The target was the Dr hemagglutinin structural subunit from Escherichia coli.

Target sequence: GFTPSGTTGTTKLTVTEECQVRVGDLTVAKTRGQLTDAAPIGPVTVQALGCDARQVALKADTDNFEQGKFFLISDNNRDKLYVNIRPTDNSAWTTDNGVFYKNDVGSWGGIIGIYVDGQQTNTPPGNYTLTLTGGYWAK

Starting binder sequence: MAKEYSKEEVREAKETLLDVQIAKSLFKWLKDHGYLKEYEGQKKFKEAEELFDFQGEKLKEFQEAQKNGDTEKINEVLDEAYEEIEKFKKLLQ

Computed backbone of the complex, before any changes:
Amino acid sequence: GFTPSGTTGTTKLTVTEECQVRVGDLTVAKTRGQLTDAAPIGPVTVQALGCDARQVALKADTDNFEQGKFFLISDNNRDKLYVNIRPTDNSAWTTDNGVFYKNDVGSWGGIIGIYVDGQQTNTPPGNYTLTLTGGYWAK
Amino acid sequence: MAKEYSKEEVREAKETLLDVQIAKSLFKWLKDHGYLKEYEGQKKFKEAEELFDFQGEKLKEFQEAQKNGDTEKINEVLDEAYEEIEKFKKLLQ
């Protein structure tokens, strides 16, 4: 029979998802007068690797989406700057409840454009943030 | 005759082609929104557009060849893509 006479070893394995979606940071400055309808705020880079069998997706943080609308939120959480978020090949994506996902599977690299949604030249000065998280869409 | 690329070299090449596609998309975004007007008449601007178009086509060819399991075509596409990148690097110097 087995008689223990030594030490115990442990094997640990970390298993990760092959599809990895990296979302770039964007820092820009605009004056209030520049916040006119459809005005470009800036480009966000996205790189999706290992996603040949996955629908690449981006999700806005819950603090950046409400009642069908996306917005940047001020540091004090009192003020919103409403935006449209558009991939460069916009017709190939679908929006569902704060998530943008590609209609087809595949690894992808491109730009997500952020644009002012409606005339907002009265926006209070301050720092406004939108957080996007990369992932994939499960049907 | 095209170089034989290892599995790791093919993976790294795909990452590079996707990075170029990101750069192409950024270039187009900047152009479409007027950020590049002062450069649009320059020779290097046109050459950059040609490079981005060429590499975009190579990514499409790469993905199709990968879908079809056509290793020989993958190697050809990668050789062409790397050759063009090297020409572009010399042009920037």

All structures and all shifts in binding described here came from computation, not from measurement.

## Round 1: Lys14Tyr/Ile22Asn/His33Phe

Three mutations were made together along the binder's first helix. Lys14 had formed a salt bridge with target Asp52, Ile22 had rested against target Thr45, Gln47 and Gly109, and His33 had touched target Pro40 and Tyr115. The variant was a far poorer predicted binder than the start, which remained the running best. It could not be placed reliably on the target. Losing a charge pair and making a packing residue polar were both plausible costs, but no single mutation could be blamed.

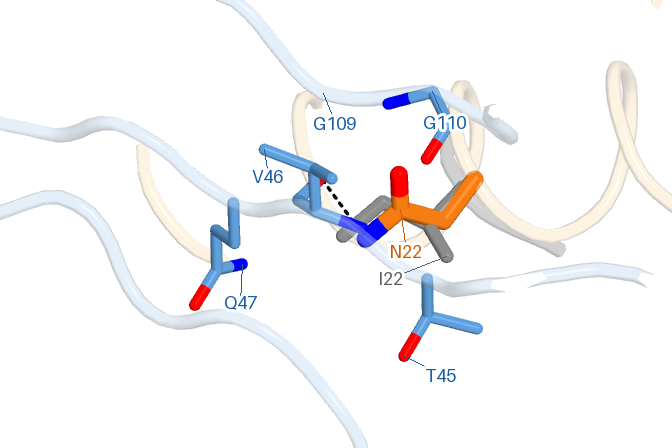
Ile22Asn beside target Thr45, Gln47 and Gly109, with the old side chain in gray, the new one in orange and target residues in blue. Dashes in these pictures mark polar contacts in a single prediction; the discussion ignores those that don't recur across predictions.

## Round 2: Trp29Ile

Binder Trp29, also on the first helix, lay across target Pro40, Gly42, Pro43 and Ile111 and hydrogen-bonded to target Tyr115. With isoleucine there, predicted affinity was far lower, and the mutation was dropped. No dependable bound structure emerged. Proline rings and the exposed backbone at glycine pair well with a flat aromatic face, which a short, branched side chain probably could not imitate.

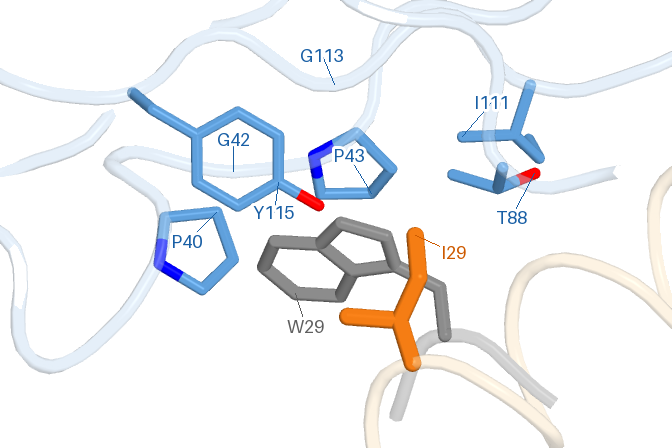
Trp29Ile with target Pro40, Gly42, Pro43, Ile111 and Tyr115.

## Round 3: Leu18Ala/Ile22Tyr/Trp29Ser

This round changed binder Leu18, which touched target Ser107 and Trp108, together with Ile22 and Trp29 farther along the same helical face. The result was a much poorer predicted binder than the start, and its position on the target was uncertain. Two large side chains had shrunk while the one between them grew, which may have spoiled the fit, although their separate effects were unknown.

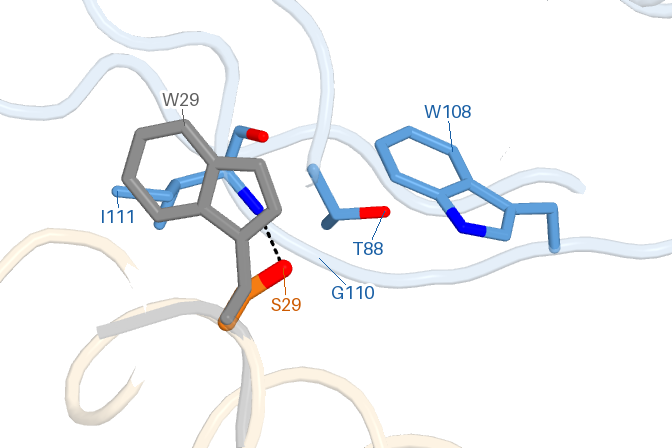
Trp29Ser, with the old binder laid onto the new pose, near target Thr88, Trp108, Gly110 and Ile111.

## Round 4: Ile22Leu

Binder Ile22, seated on the target's strands at Thr45, Gln47 and Gly109, was exchanged for its isomer. Predicted affinity was about the same, so the start stayed in place. Leucine kept target Thr45 and Gly109 and traded Gln47 for Gly110. Elsewhere, binder Arg11 paired with target Glu18, and binder Leu18 replaced Glu15 against target Leu49. The site seemed to accept either branching pattern in a hydrophobic residue of this size.

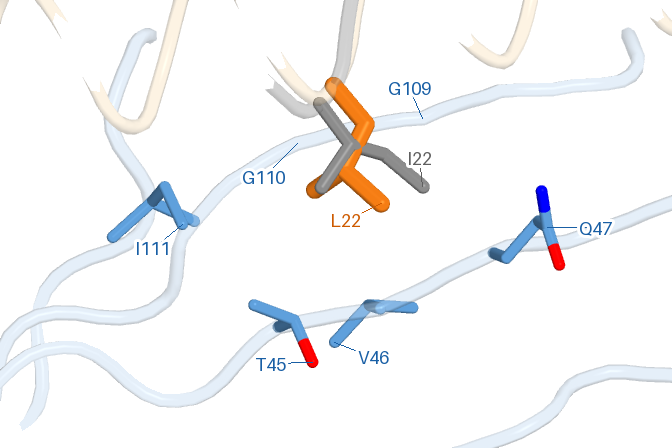
Ile22Leu with target Thr45, Gln47, Gly109 and Gly110.

## Round 5: Leu30Tyr

Leu30, late in the binder's first helix, had no lasting contact with the target. Replacing it with tyrosine gave a better predicted binder, which became the running best. Tyr30 reached target Pro43, and binder Leu26 added a contact with target Thr45. The longer aromatic side chain probably spanned a gap that leucine could not, offering a ring for the proline to lie against.

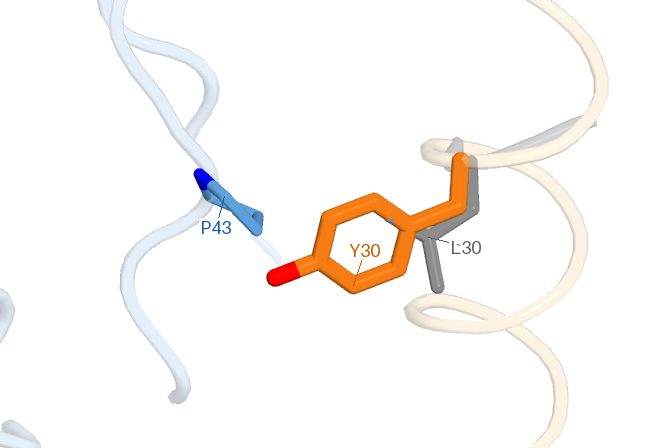
Leu30Tyr beside target Pro43.

## Round 6: Lys14Gly

On the design now carrying Tyr30, glycine replaced binder Lys14, the salt-bridge partner of Asp52 in a target loop. Predicted affinity was lower, and lysine was retained. Gly14 made no persistent contact, though binder Trp29 picked up target Thr88. The missing charge pair was the likely cost, and glycine's flexibility may also have loosened the helix.

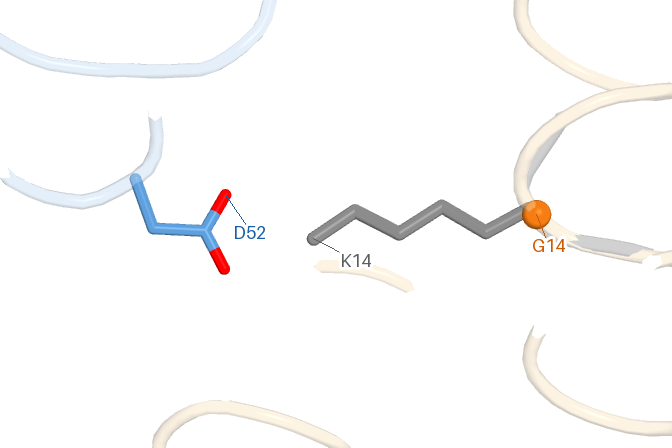
Lys14Gly beside target Asp52.

## Round 7: Trp29Leu

Leucine was tried in place of binder Trp29, whose ring covered the target patch around Pro40, Pro43 and Ile111. This variant was a far poorer predicted binder than the running best. Its complex was too uncertain for contacts to be read. Because leucine is hydrophobic and comfortable in a helix, the result suggested that neither property was enough at this position.

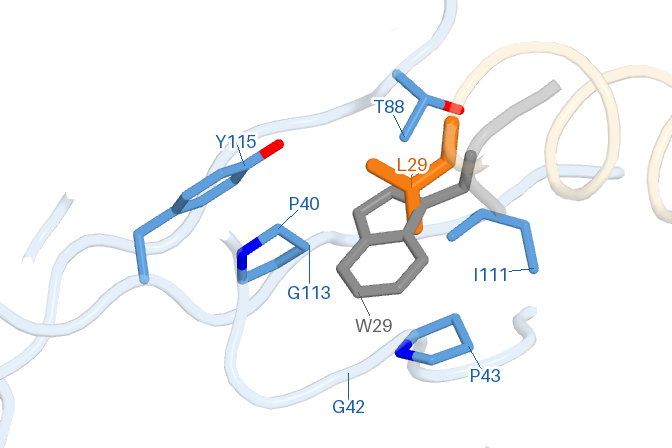
Trp29Leu among target Pro40, Gly42, Pro43, Ile111 and Tyr115.

## Round 8: Ile22Pro

Proline replaced binder Ile22, midway along the first helix and opposite target Thr45, Gln47 and Gly109. Predicted affinity came out much lower, and isoleucine stayed. No convincing bound arrangement was found. Proline lacks the backbone amide hydrogen that a helix uses for hydrogen bonding, so it probably distorted the segment carrying most of the binder's contacts.

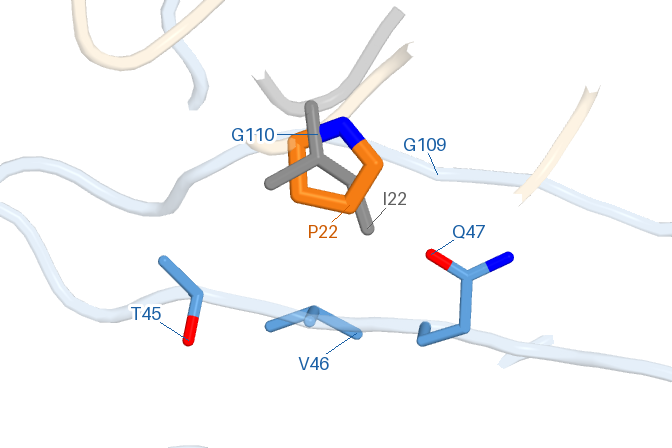
Ile22Pro with target Thr45, Val46, Gln47 and Gly109.

## Round 9: Trp29Phe

Binder Trp29, with its packing around target Pro40 and Pro43 and its hydrogen bond to target Tyr115, became phenylalanine. Predicted affinity was essentially unchanged, and the running best kept tryptophan. Phe29 covered target Pro40, Gly42, Pro43 and Ile111, and met Tyr115 through packing alone. Binder His33 now hydrogen-bonded to that tyrosine, while, among other shifts, binder Tyr35 lost its bond to target Lys30. An aromatic ring appeared to matter more than tryptophan's own hydrogen bond.

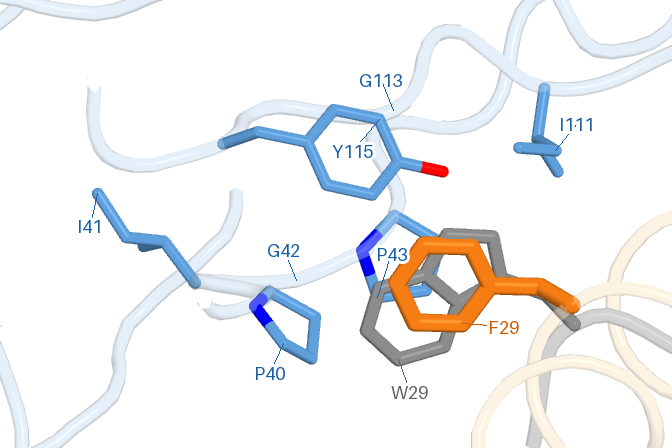
Trp29Phe with target Pro40, Gly42, Pro43, Ile111 and Tyr115.

## Round 10: Trp29Met

Methionine was next substituted for binder Trp29, over the same proline-rich target surface. It made a far poorer predicted binder and was discarded. The model offered no trustworthy placement on the target. A long, flexible side chain can adapt to many pockets, but here it apparently could not stand in for a rigid, flat ring.

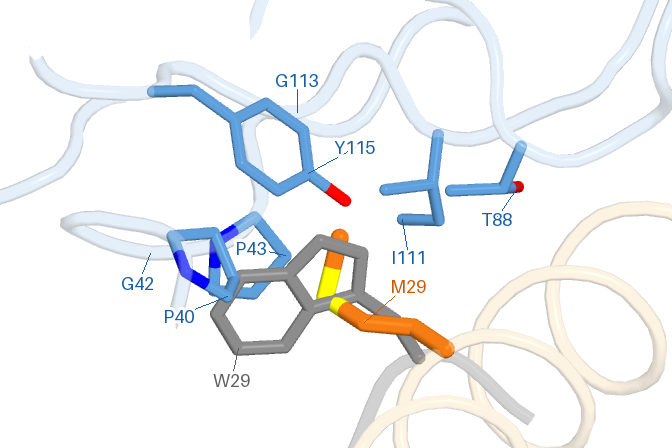
Trp29Met near target Pro40, Gly42, Pro43, Ile111 and Tyr115.

## Round 11: His33Tyr

His33, at the end of the binder's first helix, touched target Pro40 and Tyr115. Tyrosine left predicted affinity about level and was not adopted. Tyr33 held only target Pro40, and binder Trp29 lost its links to target Ile111 and Tyr115. Gains elsewhere included a salt bridge from binder Glu15 to target Arg22 and contact between binder Leu18 and target Gly109. The gains and losses may simply have cancelled.

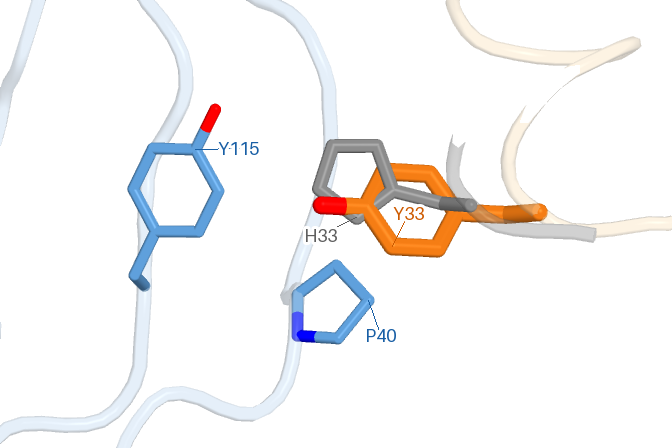
His33Tyr beside target Pro40 and Tyr115.

## Round 12: Leu26Val

Binder Leu26, one helical turn from Ile22, pressed against target Pro43, Thr45 and Ile111. With valine, predicted affinity was higher, and Val26 joined Tyr30 in the running best. The smaller side chain only grazed those three target residues, so the contacts did not explain the gain. One possibility was that leucine had crowded the interface and valine let its neighbours settle more comfortably.

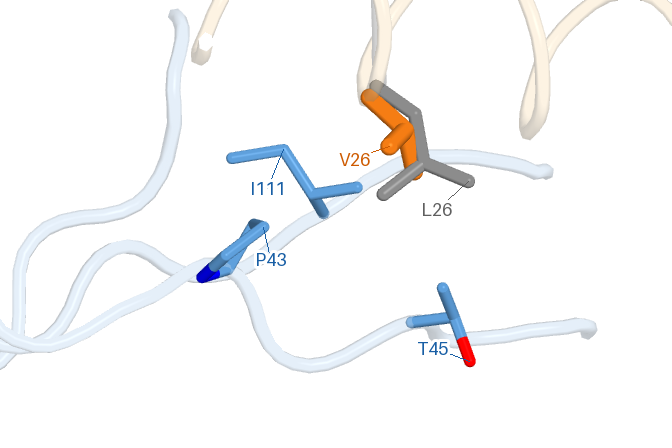
Leu26Val with target Pro43, Thr45 and Ile111.

## Round 13: Trp29Phe

Phenylalanine was tried again, now alongside Val26, with binder Trp29 still covering the target prolines and bonding to target Tyr115. The variant was a comparable predicted binder, and the running best did not change. Phe29 preserved the packing and leaned on target Tyr115, while binder Ile22 gained target Gly110. Once more, the smaller aromatic seemed sufficient.

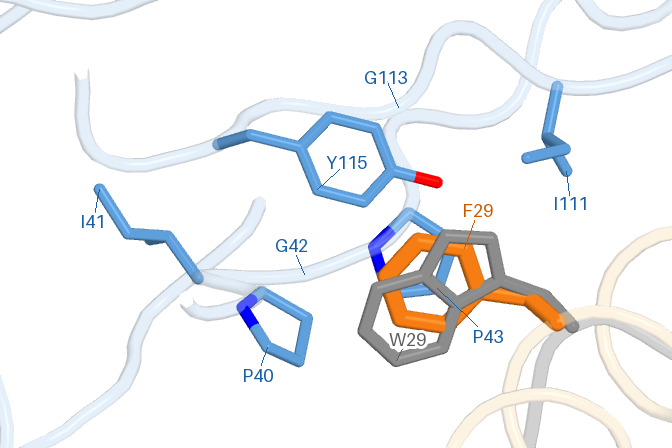
Trp29Phe among target Pro40, Gly42, Pro43, Ile111 and Tyr115.

## Round 14: Glu83Lys

This mutation reversed the charge of Glu83, a residue on the binder's fourth helix with no regular target partner. Predicted affinity hardly moved, and glutamate was kept. Lys83 was likewise out of contact, presumably too far from the interface for its charge to matter.

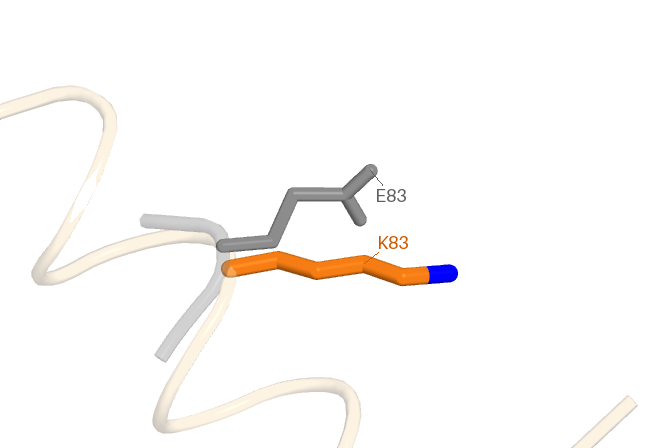
Glu83Lys, with no target residue near enough to be drawn.

## Round 15: Glu15Met

Binder Glu15, in the first helix, lay against target Leu49. Methionine there produced a poorer predicted binder and was not carried forward. Met15 kept that contact and added a backbone hydrogen bond with target Gln47. Binder Arg11 and Lys14 also reached target Leu49, and binder Asp19 paired with target Arg22. These additions did not account for the decline. Glutamate's negative charge may have been useful near target Arg22, with which it had paired in round 11.

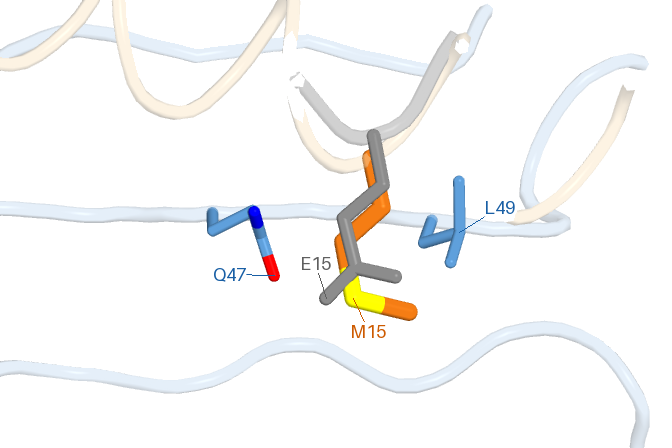
Glu15Met beside target Gln47 and Leu49.

## Round 16: Ser25Leu

Ser25, a small residue on the binder's first helix, sat against target Gly110 and Ile111. Predicted affinity was lower with leucine, so serine remained. Leu25 touched the same pair, and a few contacts appeared elsewhere, but binder Leu18 lost target Trp108. Extra bulk where the helix ran close to the target's backbone may have nudged it out of position.

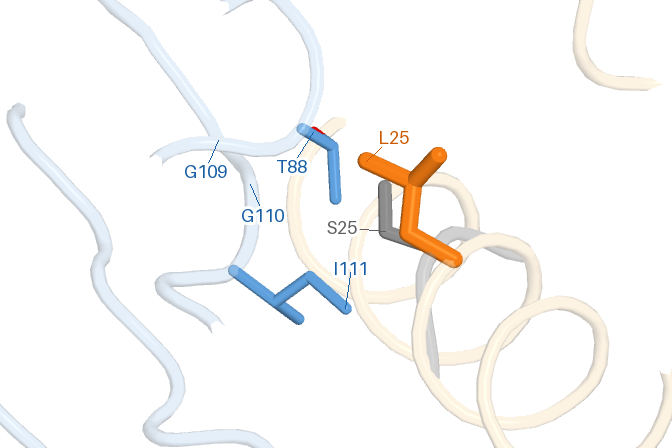
Ser25Leu with target Thr88, Gly109, Gly110 and Ile111.

## Round 17: Arg11Tyr/Trp29Phe/Gln66Glu

Three binder positions changed together. Arg11, early in the first helix, had no stable target contact, Trp29 covered the target prolines, and Gln66, on the third helix, just brushed target Asp52. The combination was a slightly better predicted binder and became the running best.

Tyr11 lay against target Leu49, Phe29 took over the aromatic packing, and Glu66 placed a negative charge near the equally negative target Asp52. Since Trp29Phe alone had been neutral, the new tyrosine contact may have outweighed some repulsion, but neither Arg11Tyr nor Gln66Glu was tested separately.

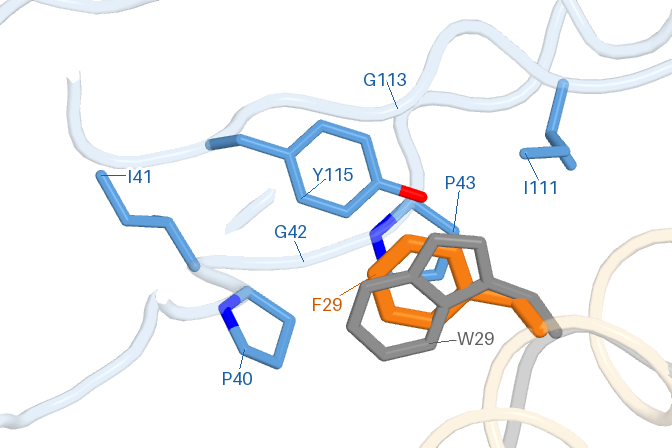
Trp29Phe near target Pro40, Gly42, Pro43, Ile111 and Tyr115.

## Round 18: Glu15Thr

In the updated running best, binder Glu15 formed a salt bridge with target Arg22 as well as touching target Leu49. Changing it to threonine lowered predicted affinity, and glutamate stayed. Thr15 only skimmed target Gln47 and Leu49, although binder Leu18 gained target Gln47 and binder Gln21 gained target Gly109. As with methionine, removing the charge was a likely cost, here perhaps compounded by a shorter reach.

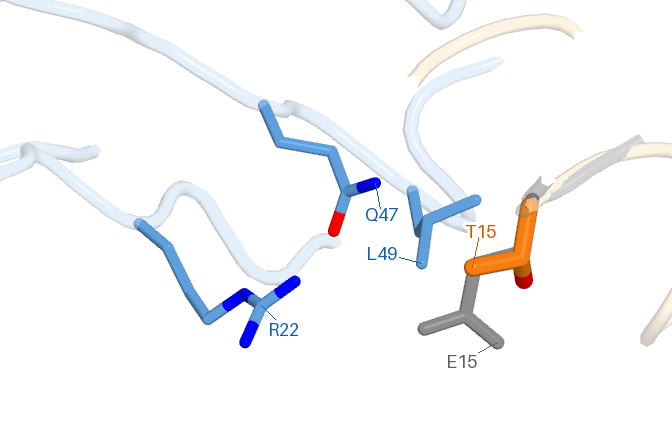
Glu15Thr with target Arg22, Gln47 and Leu49.

## The final design and what the predictions favored

The best design overall came from round 17 and carried Arg11Tyr/Leu26Val/Trp29Phe/Leu30Tyr/Gln66Glu. It was a far better predicted binder than the start, and its interface was modelled with moderate confidence.

Final binder sequence: MAKEYSKEEVYEAKETLLDVQIAKSVFKFYKDHGYLKEYEGQKKFKEAEELFDFQGEKLKEFQEAEKNGDTEKINEVLDEAYEEIEKFKKLLQ

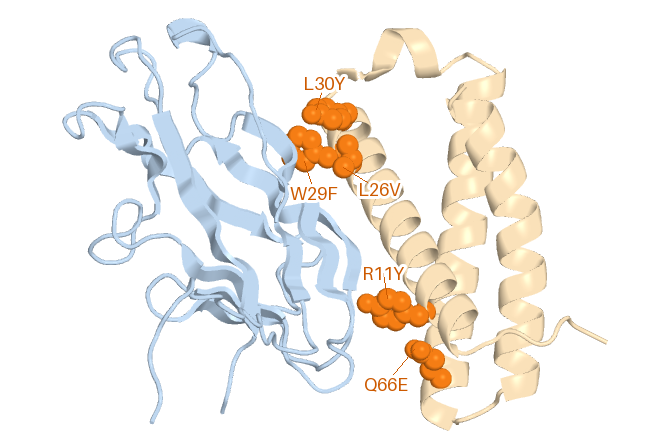
The whole final complex, with the target in pale blue, the binder in pale orange and the side chains that differ from the start as orange spheres.

The predictions favored an unbroken first helix lying along the target's strands, with an aromatic ring at binder position 29 over target Pro40, Gly42, Pro43, Ile111 and Tyr115. Tryptophan and phenylalanine served about equally. Nearby, tyrosine was preferred to leucine at binder position 30, against target Pro43, and position 33 accepted histidine or tyrosine.

In the middle of the binder helix, modest side chains fared best: isoleucine or leucine at 22, serine over leucine at 25, and valine over leucine at 26. Toward its beginning, the models favored complementary charges, with binder Lys14 facing target Asp52 and binder Glu15 facing target Arg22. Binder Tyr11 and Leu18 packed around target Leu49, though neither was varied alone. Hydrogen bonds from binder Asp19, Tyr35 and Gln63 to target Gln47, Lys30 and the Ser107 backbone, respectively, were modelled but never tested by mutating those residues. Binder Glu66, close to a like charge, had no demonstrated benefit of its own.

The predictions argued against a non-aromatic residue at binder position 29, proline at 22, leucine's bulk at 25 or 26, and removal of the charges at 14 and 15.